# Substitutions in an antibody Fv against a Stappiaceae Tat pathway signal sequence domain protein

This site posed a mixed chemical problem: its strands placed acidic groups beside hydrophobic side chains, while its glycine-rich loops offered largely backbone. A binder had to cover nonpolar surface while satisfying the polar groups it took away from water.

The target was a Tat pathway signal sequence domain protein from Stappiaceae: MRFARHLGVASAAALTLTALLATPVKAAEPKGIGLELNKVATVNGGCLLTFVASNATGAALAAAGFEFVLFSKDGVVDRMTVFDFGALPEGKTVVRQFQIAGAPCEGFGSILVNGPSGCGAAAAAPLCSAPLTASSRTAVSFGR

The starting Fv was: VH: QITLKESGPTLVKPTQTLTLTCTVSGFSLGFYMIHWIRQPPGKALEWLGVIFALSFTAYNAAFMSRLTITKDNSKNQVVLTMNNMDPVDTATYYCAREEEQRLALDYWGQGTLVTVSS VL: DIQMTQSPSSLSASVGDRVTITCKASQDIYYALAWYQQKPGKAPKLLIYDASSLHTGVPDRFSGSGYGTDFTFTISSLQPEDIATYFCQQQRGIRWTFGQGTKLEIK

In silico complex, binder last:
Amino acid sequence: MRFARHLGVASAAALTLTALLATPVKAAEPKGIGLELNKVATVNGGCLLTFVASNATGAALAAAGFEFVLFSKDGVVDRMTVFDFGALPEGKTVVRQFQIAGAPCEGFGSILVNGPSGCGAAAAAPLCSAPLTASSRTAVSFGR
Amino acid sequence: QITLKESGPTLVKPTQTLTLTCTVSGFSLGFYMIHWIRQPPGKALEWLGVIFALSFTAYNAAFMSRLTITKDNSKNQVVLTMNNMDPVDTATYYCAREEEQRLALDYWGQGTLVTVSS
Amino acid sequence: DIQMTQSPSSLSASVGDRVTITCKASQDIYYALAWYQQKPGKAPKLLIYDASSLHTGVPDRFSGSGYGTDFTFTISSLQPEDIATYFCQQQRGIRWTFGQGTKLEIK
């Protein structure tokens, strides 16, 4: 009466354990920083750039700076400068604006992000290892 | 307080290499660009070059073959190296900070006179 | 490279005079121009950026104007402490250029 019940339980436990080990593990989605050039507008003779920035790195970024290269319509480097996006909270999307002095928006054809800057600061350390994507909704191209 | 200070030798012999150090305080070299400018006695300012936040450089075409600018952000130092010095290179050498979004040099070092004499 | 030509190379004026210095760029720089003051034995000091904007702490007797290739720097009422050499500088592109300077003396 009591002897036949022990054999059935052992066989069921082994099958459930094997099924759990056979499930494919989803690869973790790459997580990084997204920068989108959302709008350009000539304001007071300069070019006002509007960026949408997202932080999916898993860590809050206290001071996020990026070096940008601005090209003229002729494709010649006009300037290189750092835009300080400031704090980028974890899992959040924020809007940042920067005025480009010296010329209106028609003075520029494209923008390149060279990469994060300020990597010597402890508060910026996660910034410097994160994947970075760049895109544009505007006629001014924006990339890496 | 934002400061820049040039240091290095004040006398160099012809053909020698000049090395000048700009030490900065009150701002991060990760966010600001540093320019080098020189001025021969009684003459105009002459732009030499710039180092950007990620250490890319641009140089005055007349000096490209013998000019190098480097930096160490952790030491707050920017270094100018100029090879094959000649008496015509006698000048006061300045480092200056580029204003982030305003296309100007808002803070200058006090300068250092470098004399090149045979 | 963009060449910057200043006029005059020197000038002499009396206290209270209106002083005008011009700067011409060899190509269109929109308004990417700064003006510097350099007193003898001193480093240059930024006065005006973006062609017409006064730097913090600069007296309002100093002004700038222009767009494109032709730029003007004005001292509305010359003071004794304004003895200096004045330089324009362009930043339309990665390589910067100074004008040759204007030495201002007071009679």
């Amino acid at each position: 009466m009591r002897f036949a019940r022990h054999l059935g339980v052992a066989s069921a436990a082994a099958l459930t354990l094997t099924a759990l080990l056979a499930t494919p593990v989803k690869a973790a989605e790459p997580k990084g920083i997204g920068l989108e050039l959302n709008k350009v507008a000539t304001v007071n003779g300069g070019c006002l750039l509007t960026f949408v920035a997202s932080n999916a790195t898993g860590a809050a970024l206290a001071a996020a700076g990026f070096e940008f290269v601005l090209f003229s319509k002729d494709g010649v480097v006009d300037r290189m400068t750092v835009f300080d996006f400031g704090a980028l909270p974890e899992g959040k999307t924020v809007v940042r604006q920067f005025q480009i002095a010296g010329a209106p928006c028609e003075g520029f054809g494209s923008i390149l992000v060279n990469g994060p800057s300020g990597c010597g600061a402890a508060a910026a350390a996660p910034l410097c290892s994160a994947p970075l994507t760049a895109s544009s909704r505007t006629a001014v191209s924006f990339g890496r | 307080q934002i400061t820049l200070k040039e240091s290095g030798p004040t006398l160099v012999k012809p053909t020698q290499t000049l090395t000048l150090t700009c030490t900065v305080s009150g701002f991060s070299l990760g966010f600001y660009m540093i320019h080098w400018i020189r001025q021969p006695p009684g003459k105009a300012l002459e732009w030499l070059g710039v180092i950007f936040a990620l250490s890319f450089t641009a140089y005055n075409a007349a000096f490209m073959s013998r000019l190098t600018i480097t930096k160490d952000n952790s030491k707050n130092q920017v270094v100018l190296t100029m090879n094959n010095m000649d008496p015509v290179d006698t000048a006061t050498y300045y480092c200056a900070r580029e204003e982030e979004q305003r296309l100007a040099l808002d803070y200058w070092g006090q300068g250092t006179l470098v004399t090149v004499s045979s | 490279d963009i060449q910057m030509t200043q006029s005059p190379s020197s000038l002499s004026a009396s206290v209270g005079d209106r002083v005008t210095i011009t700067c011409k760029a060899s190509q269109d720089i929109y308004y990417a121009l700064a003006w510097y003051q350099q007193k003898p034995g001193k480093a240059p000091k930024l006065l005006i950026y973006d062609a017409s904007s006064l730097h913090t702490g600069v007296p309002d007797r100093f002004s700038g104007s222009g767009y494109g290739t032709d730029f003007t720097f004005t001292i509305s009422s010359l003071q004794p402490e304004d003895i200096a050499t004045y330089f324009c500088q362009q930043q339309r592109g990665i390589r910067w250029t100074f004008g040759q300077g204007t030495k201002l003396e007071i009679k």

All structures and binding outcomes were computed rather than measured. Numbering is sequential along each chain. Binder residues are marked VH or VL, and unmarked residues belong to the target. Each candidate was built on, and compared with, the baseline, the best design up to that point.

## VH phenylalanine 52 to tryptophan and leucine 54 to histidine

VH Phe52 rested on Met80. VH Leu54 contacted Glu67, Asn114, Gly115 and Ser117, its backbone hydrogen-bonding to Glu67. This candidate was predicted to bind far more loosely and was dropped. It could not be placed reliably on the target, so no contacts explained the loss.

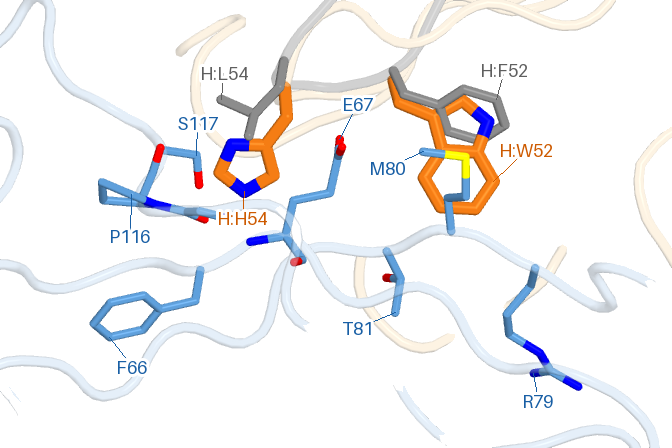
VH leucine 54 to histidine and phenylalanine 52 to tryptophan, overlaid on the earlier pose near Glu67 and Met80, with old side chains gray, new ones orange and target residues blue. The close-ups each come from a single predicted structure, whose polar contacts are dashed; the text follows the consensus of the predictions, so the two can differ.

## VH glutamate 100 to asparagine and VL isoleucine 94 to methionine

VH Glu100 hydrogen-bonded through its backbone to Thr81. VL Ile94 touched Val77 and paired backbones with Asp78. The substitutions presumably made a superior binder, which became the baseline.

VH Asn100 hydrogen-bonded to Thr81 and the Val82 backbone, while VL Met94 spanned Val77, Arg79 and Met80. Either gain may have outweighed the lost salt bridge between VL Arg92 and Asp78.

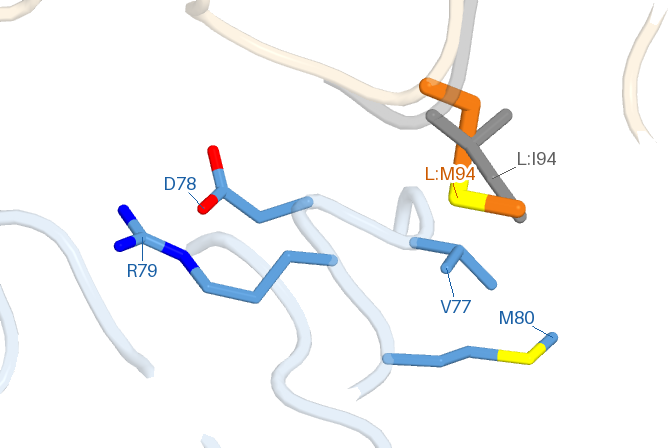
VL isoleucine 94 to methionine, beside Val77, Asp78, Arg79 and Met80.

## VL tyrosine 31 to asparagine and glycine 93 to glutamine

VL Tyr31 hydrogen-bonded to the backbones of Gly45, Gly46 and Gly102, while VL Gly93 grazed Val77 and Asp78. Carrying both substitutions, the modelled complex appeared far less stable, and the baseline stood. No trustworthy binding geometry emerged, leaving each substitution's share unresolved.

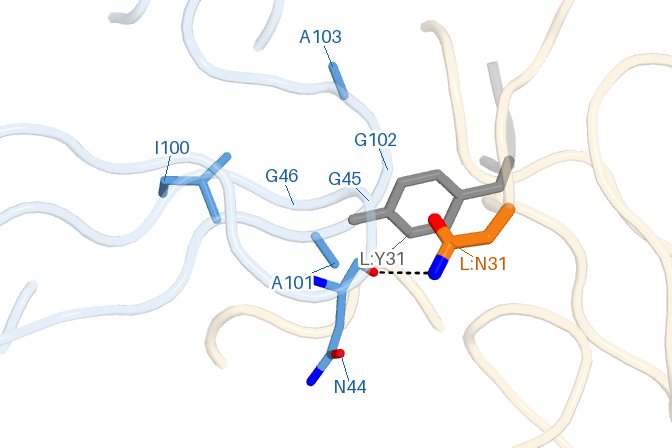
VL tyrosine 31 to asparagine, near Gly45, Gly46 and Gly102.

## VL tyrosine 30 to valine

VL Tyr30 lay against Ala103 and Pro104. Predicted engagement of the target waned sharply, so tyrosine stayed. Valine contacted Gly102 instead, and VL Arg92 regained its salt bridge. The short side chain probably could not replace the ring's broad contact with this loop.

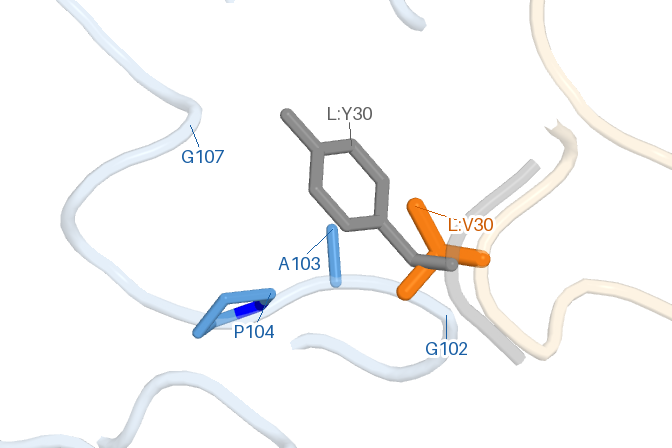
VL tyrosine 30 to valine, near Gly102, Ala103 and Pro104.

## VL glycine 93 to aspartate

VL Gly93 made only glancing contact with Val77 and Asp78. With aspartate, the computed complex was likely far looser, and glycine was retained. The binder's placement was uncertain, but a side chain here may have crowded the target, with the added negative charge also repelling Asp78.

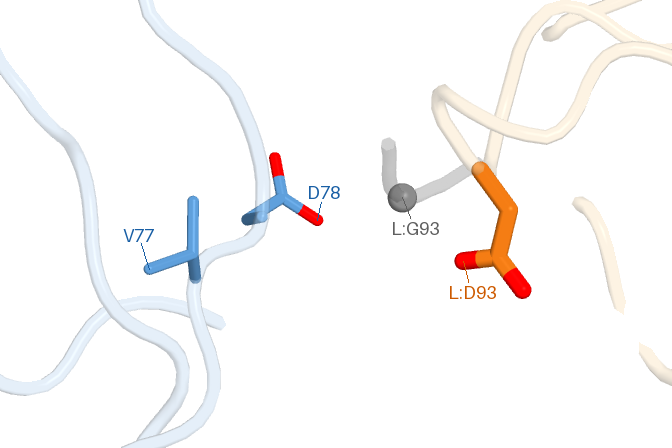
VL glycine 93 to aspartate, beside Val77 and Asp78.

## VH phenylalanine 31 to lysine and glutamine 101 to serine

VH Phe31 covered Gly65, Val82 and Asp84, and VH Gln101 leaned on Phe83. Predicted binding dropped, and neither substitution was kept. Both new residues merely brushed the target, and VH Asn100 lost its bond to Val82. Reduced packing at either position was a plausible cause.

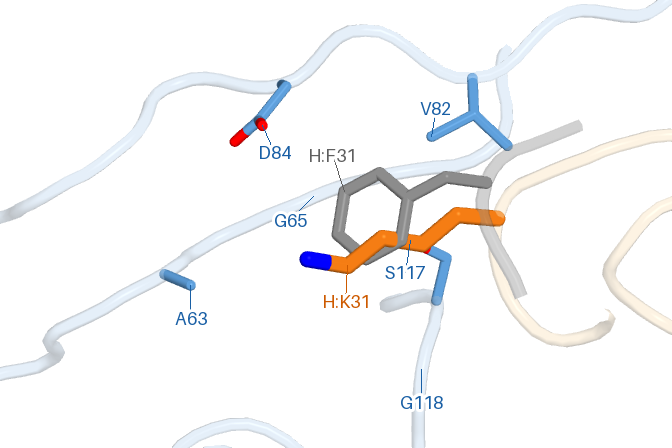
VH phenylalanine 31 to lysine, near Gly65, Val82 and Asp84.

## VL tyrosine 31 to arginine

VL Tyr31 lay across Gly45, Gly46, Gly102 and Ala103, hydrogen-bonding to the glycines. This candidate was predicted to bind far more tightly and became the baseline.

VL Arg31 hydrogen-bonded to the Asn44 backbone while retaining contact with Gly45 and backbone pairing with Gly102. VL Asp50 also gained contact with Ala101 and a bond to the Gly102 backbone. Arginine's long reach and hydrogen-bond donors probably suited the loop's exposed carbonyls.

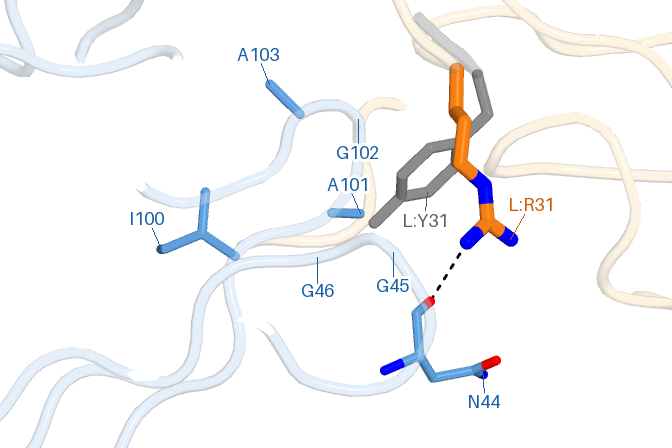
VL tyrosine 31 to arginine, near Asn44, Gly45 and Gly102.

## VL tyrosine 30 to valine and alanine 32 to serine

VL Tyr30 now covered Ala103, Pro104 and Gly107, while VL Ala32 nestled against Gly102 and paired with its backbone. The substitutions were expected to make an inferior binder and were discarded.

Valine reached only Ala103, serine hydrogen-bonded to the Gly102 backbone, and VL Arg92 gained a salt bridge to Asp78. These polar contacts apparently could not repay the lost packing.

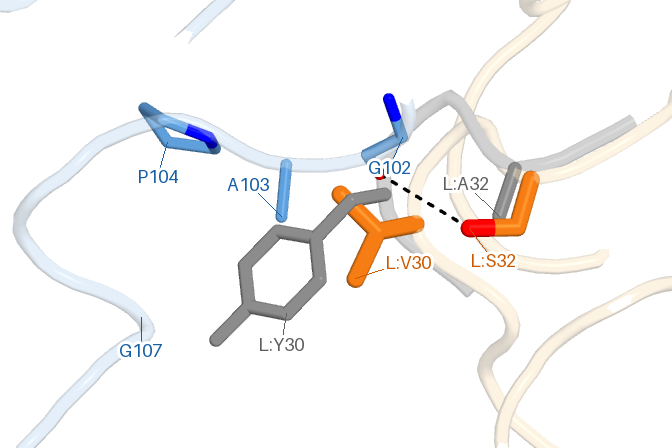
VL tyrosine 30 to valine and alanine 32 to serine, near Gly102, Ala103 and Pro104.

## VH phenylalanine 31 to arginine and phenylalanine 52 to asparagine

VH Phe31 sat over Gly65, Val82 and Asp84, and VH Phe52 over Met80. With both replaced, the modelled complex appeared much less stable, and the baseline held.

Arginine formed a salt bridge with Asp84 and a bond to the Ala63 backbone, while asparagine hydrogen-bonded to Glu67. However, VH Leu54 lost Gly115 and Ser117. The new polar pairs, which must shed water to form, probably returned less than the hydrophobic packing had.

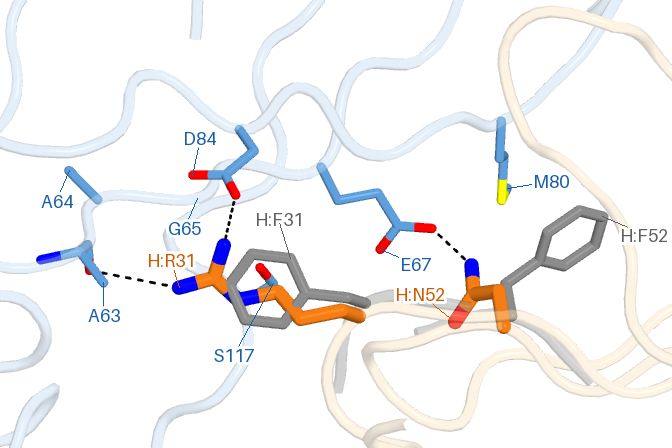
VH phenylalanine 31 to arginine and phenylalanine 52 to asparagine, near Glu67, Met80 and Asp84.

## VH phenylalanine 52 to valine

The ring of VH Phe52 contacted Met80. Predicted engagement persisted essentially unchanged, and phenylalanine stayed. Valine also reached Met80, suggesting that a smaller hydrophobic group sufficed.

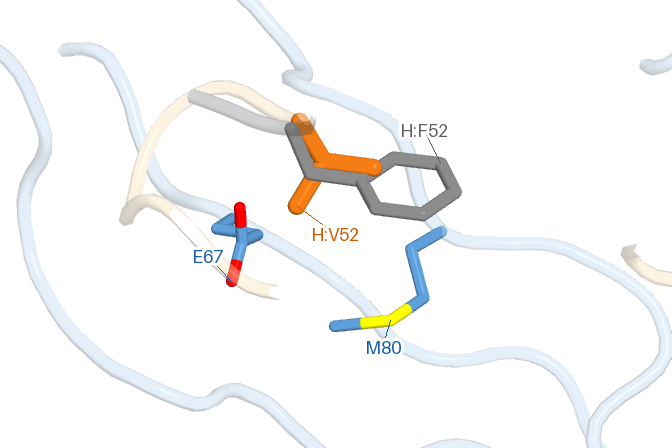
VH phenylalanine 52 to valine, beside Glu67 and Met80.

## VH glutamine 101 to phenylalanine and leucine 103 to valine

VH Gln101 touched Phe83 and hydrogen-bonded to the Val82 and Ala101 backbones. VH Leu103 rested on Arg79. The computed complex was likely much looser, so the baseline remained.

Phenylalanine contacted Phe83, Phe98 and Ile100 but forfeited the Val82 bond. Valine met Ala101 instead of Arg79, which VL Met94 also lost. The missing bond or the uncovering of Arg79 may have outweighed the added packing.

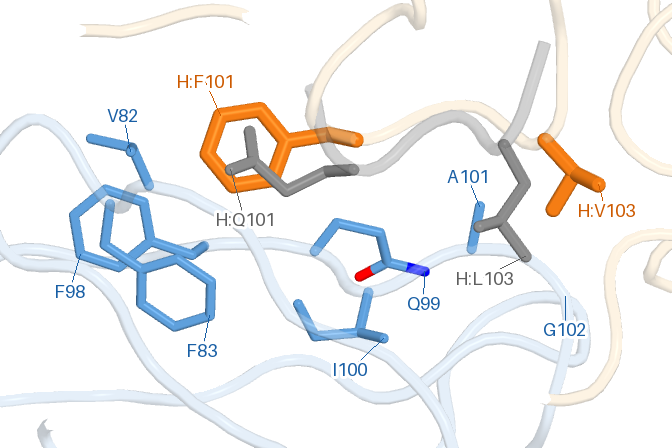
VH glutamine 101 to phenylalanine and leucine 103 to valine, near Phe83, Phe98 and Ala101.

## VH methionine 33 to aspartate and leucine 54 to asparagine

VH Met33 touched Thr81, and VH Leu54 fitted against Glu67, Asn114, Gly115 and Ser117. Predicted binding dropped steeply, and both substitutions were discarded.

Aspartate scarcely reached Met80, asparagine contacted only Glu67, and the backbone bonds from VH positions 53 and 54 to Glu67 disappeared. Lost packing and a poorly partnered charge were both possible causes.

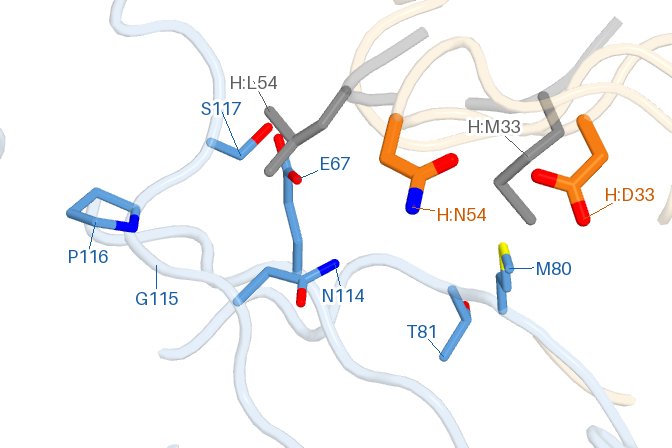
VH leucine 54 to asparagine and methionine 33 to aspartate, near Glu67, Met80, Thr81 and Asn114.

## VH methionine 33 to asparagine and phenylalanine 56 to lysine

VH Met33 lay on Thr81, and VH Phe56 on Met80. This candidate was predicted to bind more tightly and became the baseline.

VH Asn33 hydrogen-bonded to the Met80 backbone, while VH Lys56 only skimmed that residue. VH Gln101 gained a bond to the Gln99 backbone but left Phe83, and VL Met94 lost Arg79 and Met80. The new hydrogen bonds may have compensated, though neither substitution was tested alone.

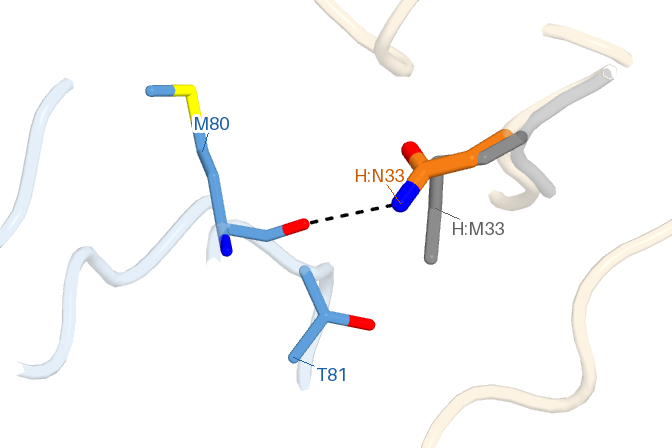
VH methionine 33 to asparagine, beside Met80 and Thr81.

## VH asparagine 100 to glycine and VL arginine 92 to lysine

VH Asn100 hydrogen-bonded to Thr81 and Val82, and VL Arg92 formed a salt bridge with Asp78. The substitutions left predicted binding about on par with the baseline, which was retained.

Glycine's backbone bonded to Arg79, lysine lightly touched Ser72 and Asp78, and VH Gln101 lost its Gln99 bond. The contacts did not explain why these losses cost so little.

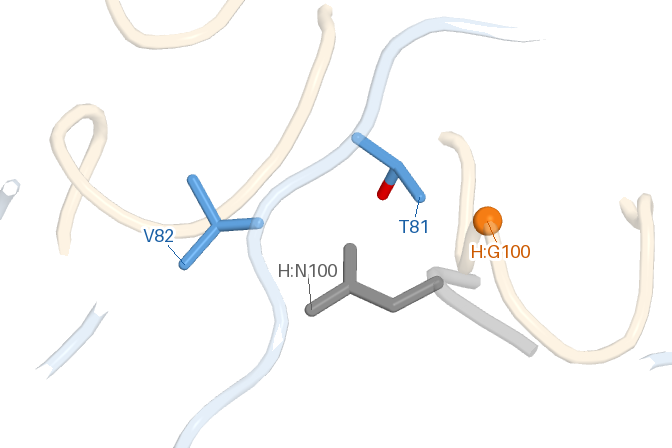
VH asparagine 100 to glycine, beside Thr81 and Val82.

## The resulting design and the target's preferences

The best design carried VH Asn33, VH Lys56, VH Asn100, VL Arg31 and VL Met94. Its interface was modelled with confidence, and its predicted binding far exceeded that of the starting Fv.

Its sequence was: VH: QITLKESGPTLVKPTQTLTLTCTVSGFSLGFYNIHWIRQPPGKALEWLGVIFALSKTAYNAAFMSRLTITKDNSKNQVVLTMNNMDPVDTATYYCAREENQRLALDYWGQGTLVTVSS VL: DIQMTQSPSSLSASVGDRVTITCKASQDIYRALAWYQQKPGKAPKLLIYDASSLHTGVPDRFSGSGYGTDFTFTISSLQPEDIATYFCQQQRGMRWTFGQGTKLEIK

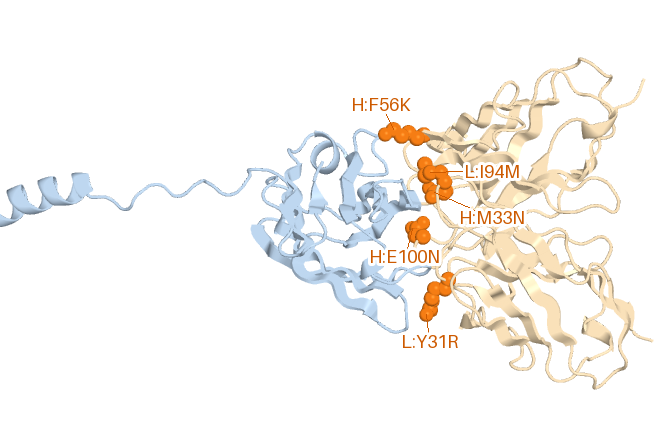
The whole final complex, with the target pale blue, the binder pale orange and side chains differing from the start as orange spheres.

Single substitutions gave the firmest lessons. The predictions favored arginine at VL 31 against the target's loop backbone, a tyrosine ring at VL 30 over Ala103 and Pro104, and glycine at VL 93 beside Asp78. At VH 52, either phenylalanine or valine served against Met80.

Paired substitutions more tentatively favored hydrophobic packing by VH Phe31, VH Leu54 and VH Leu103, and neutral amides at VH 33, VH 100 and VH 101 along the target's strands. VH Asn100 and VL Arg92 nevertheless appeared replaceable together.

The predictions disfavored aspartate at VL 93, shrinking VL 30, and exchanging the hydrophobic residues at VH 31 or VH 54 for polar ones, even when a salt bridge resulted.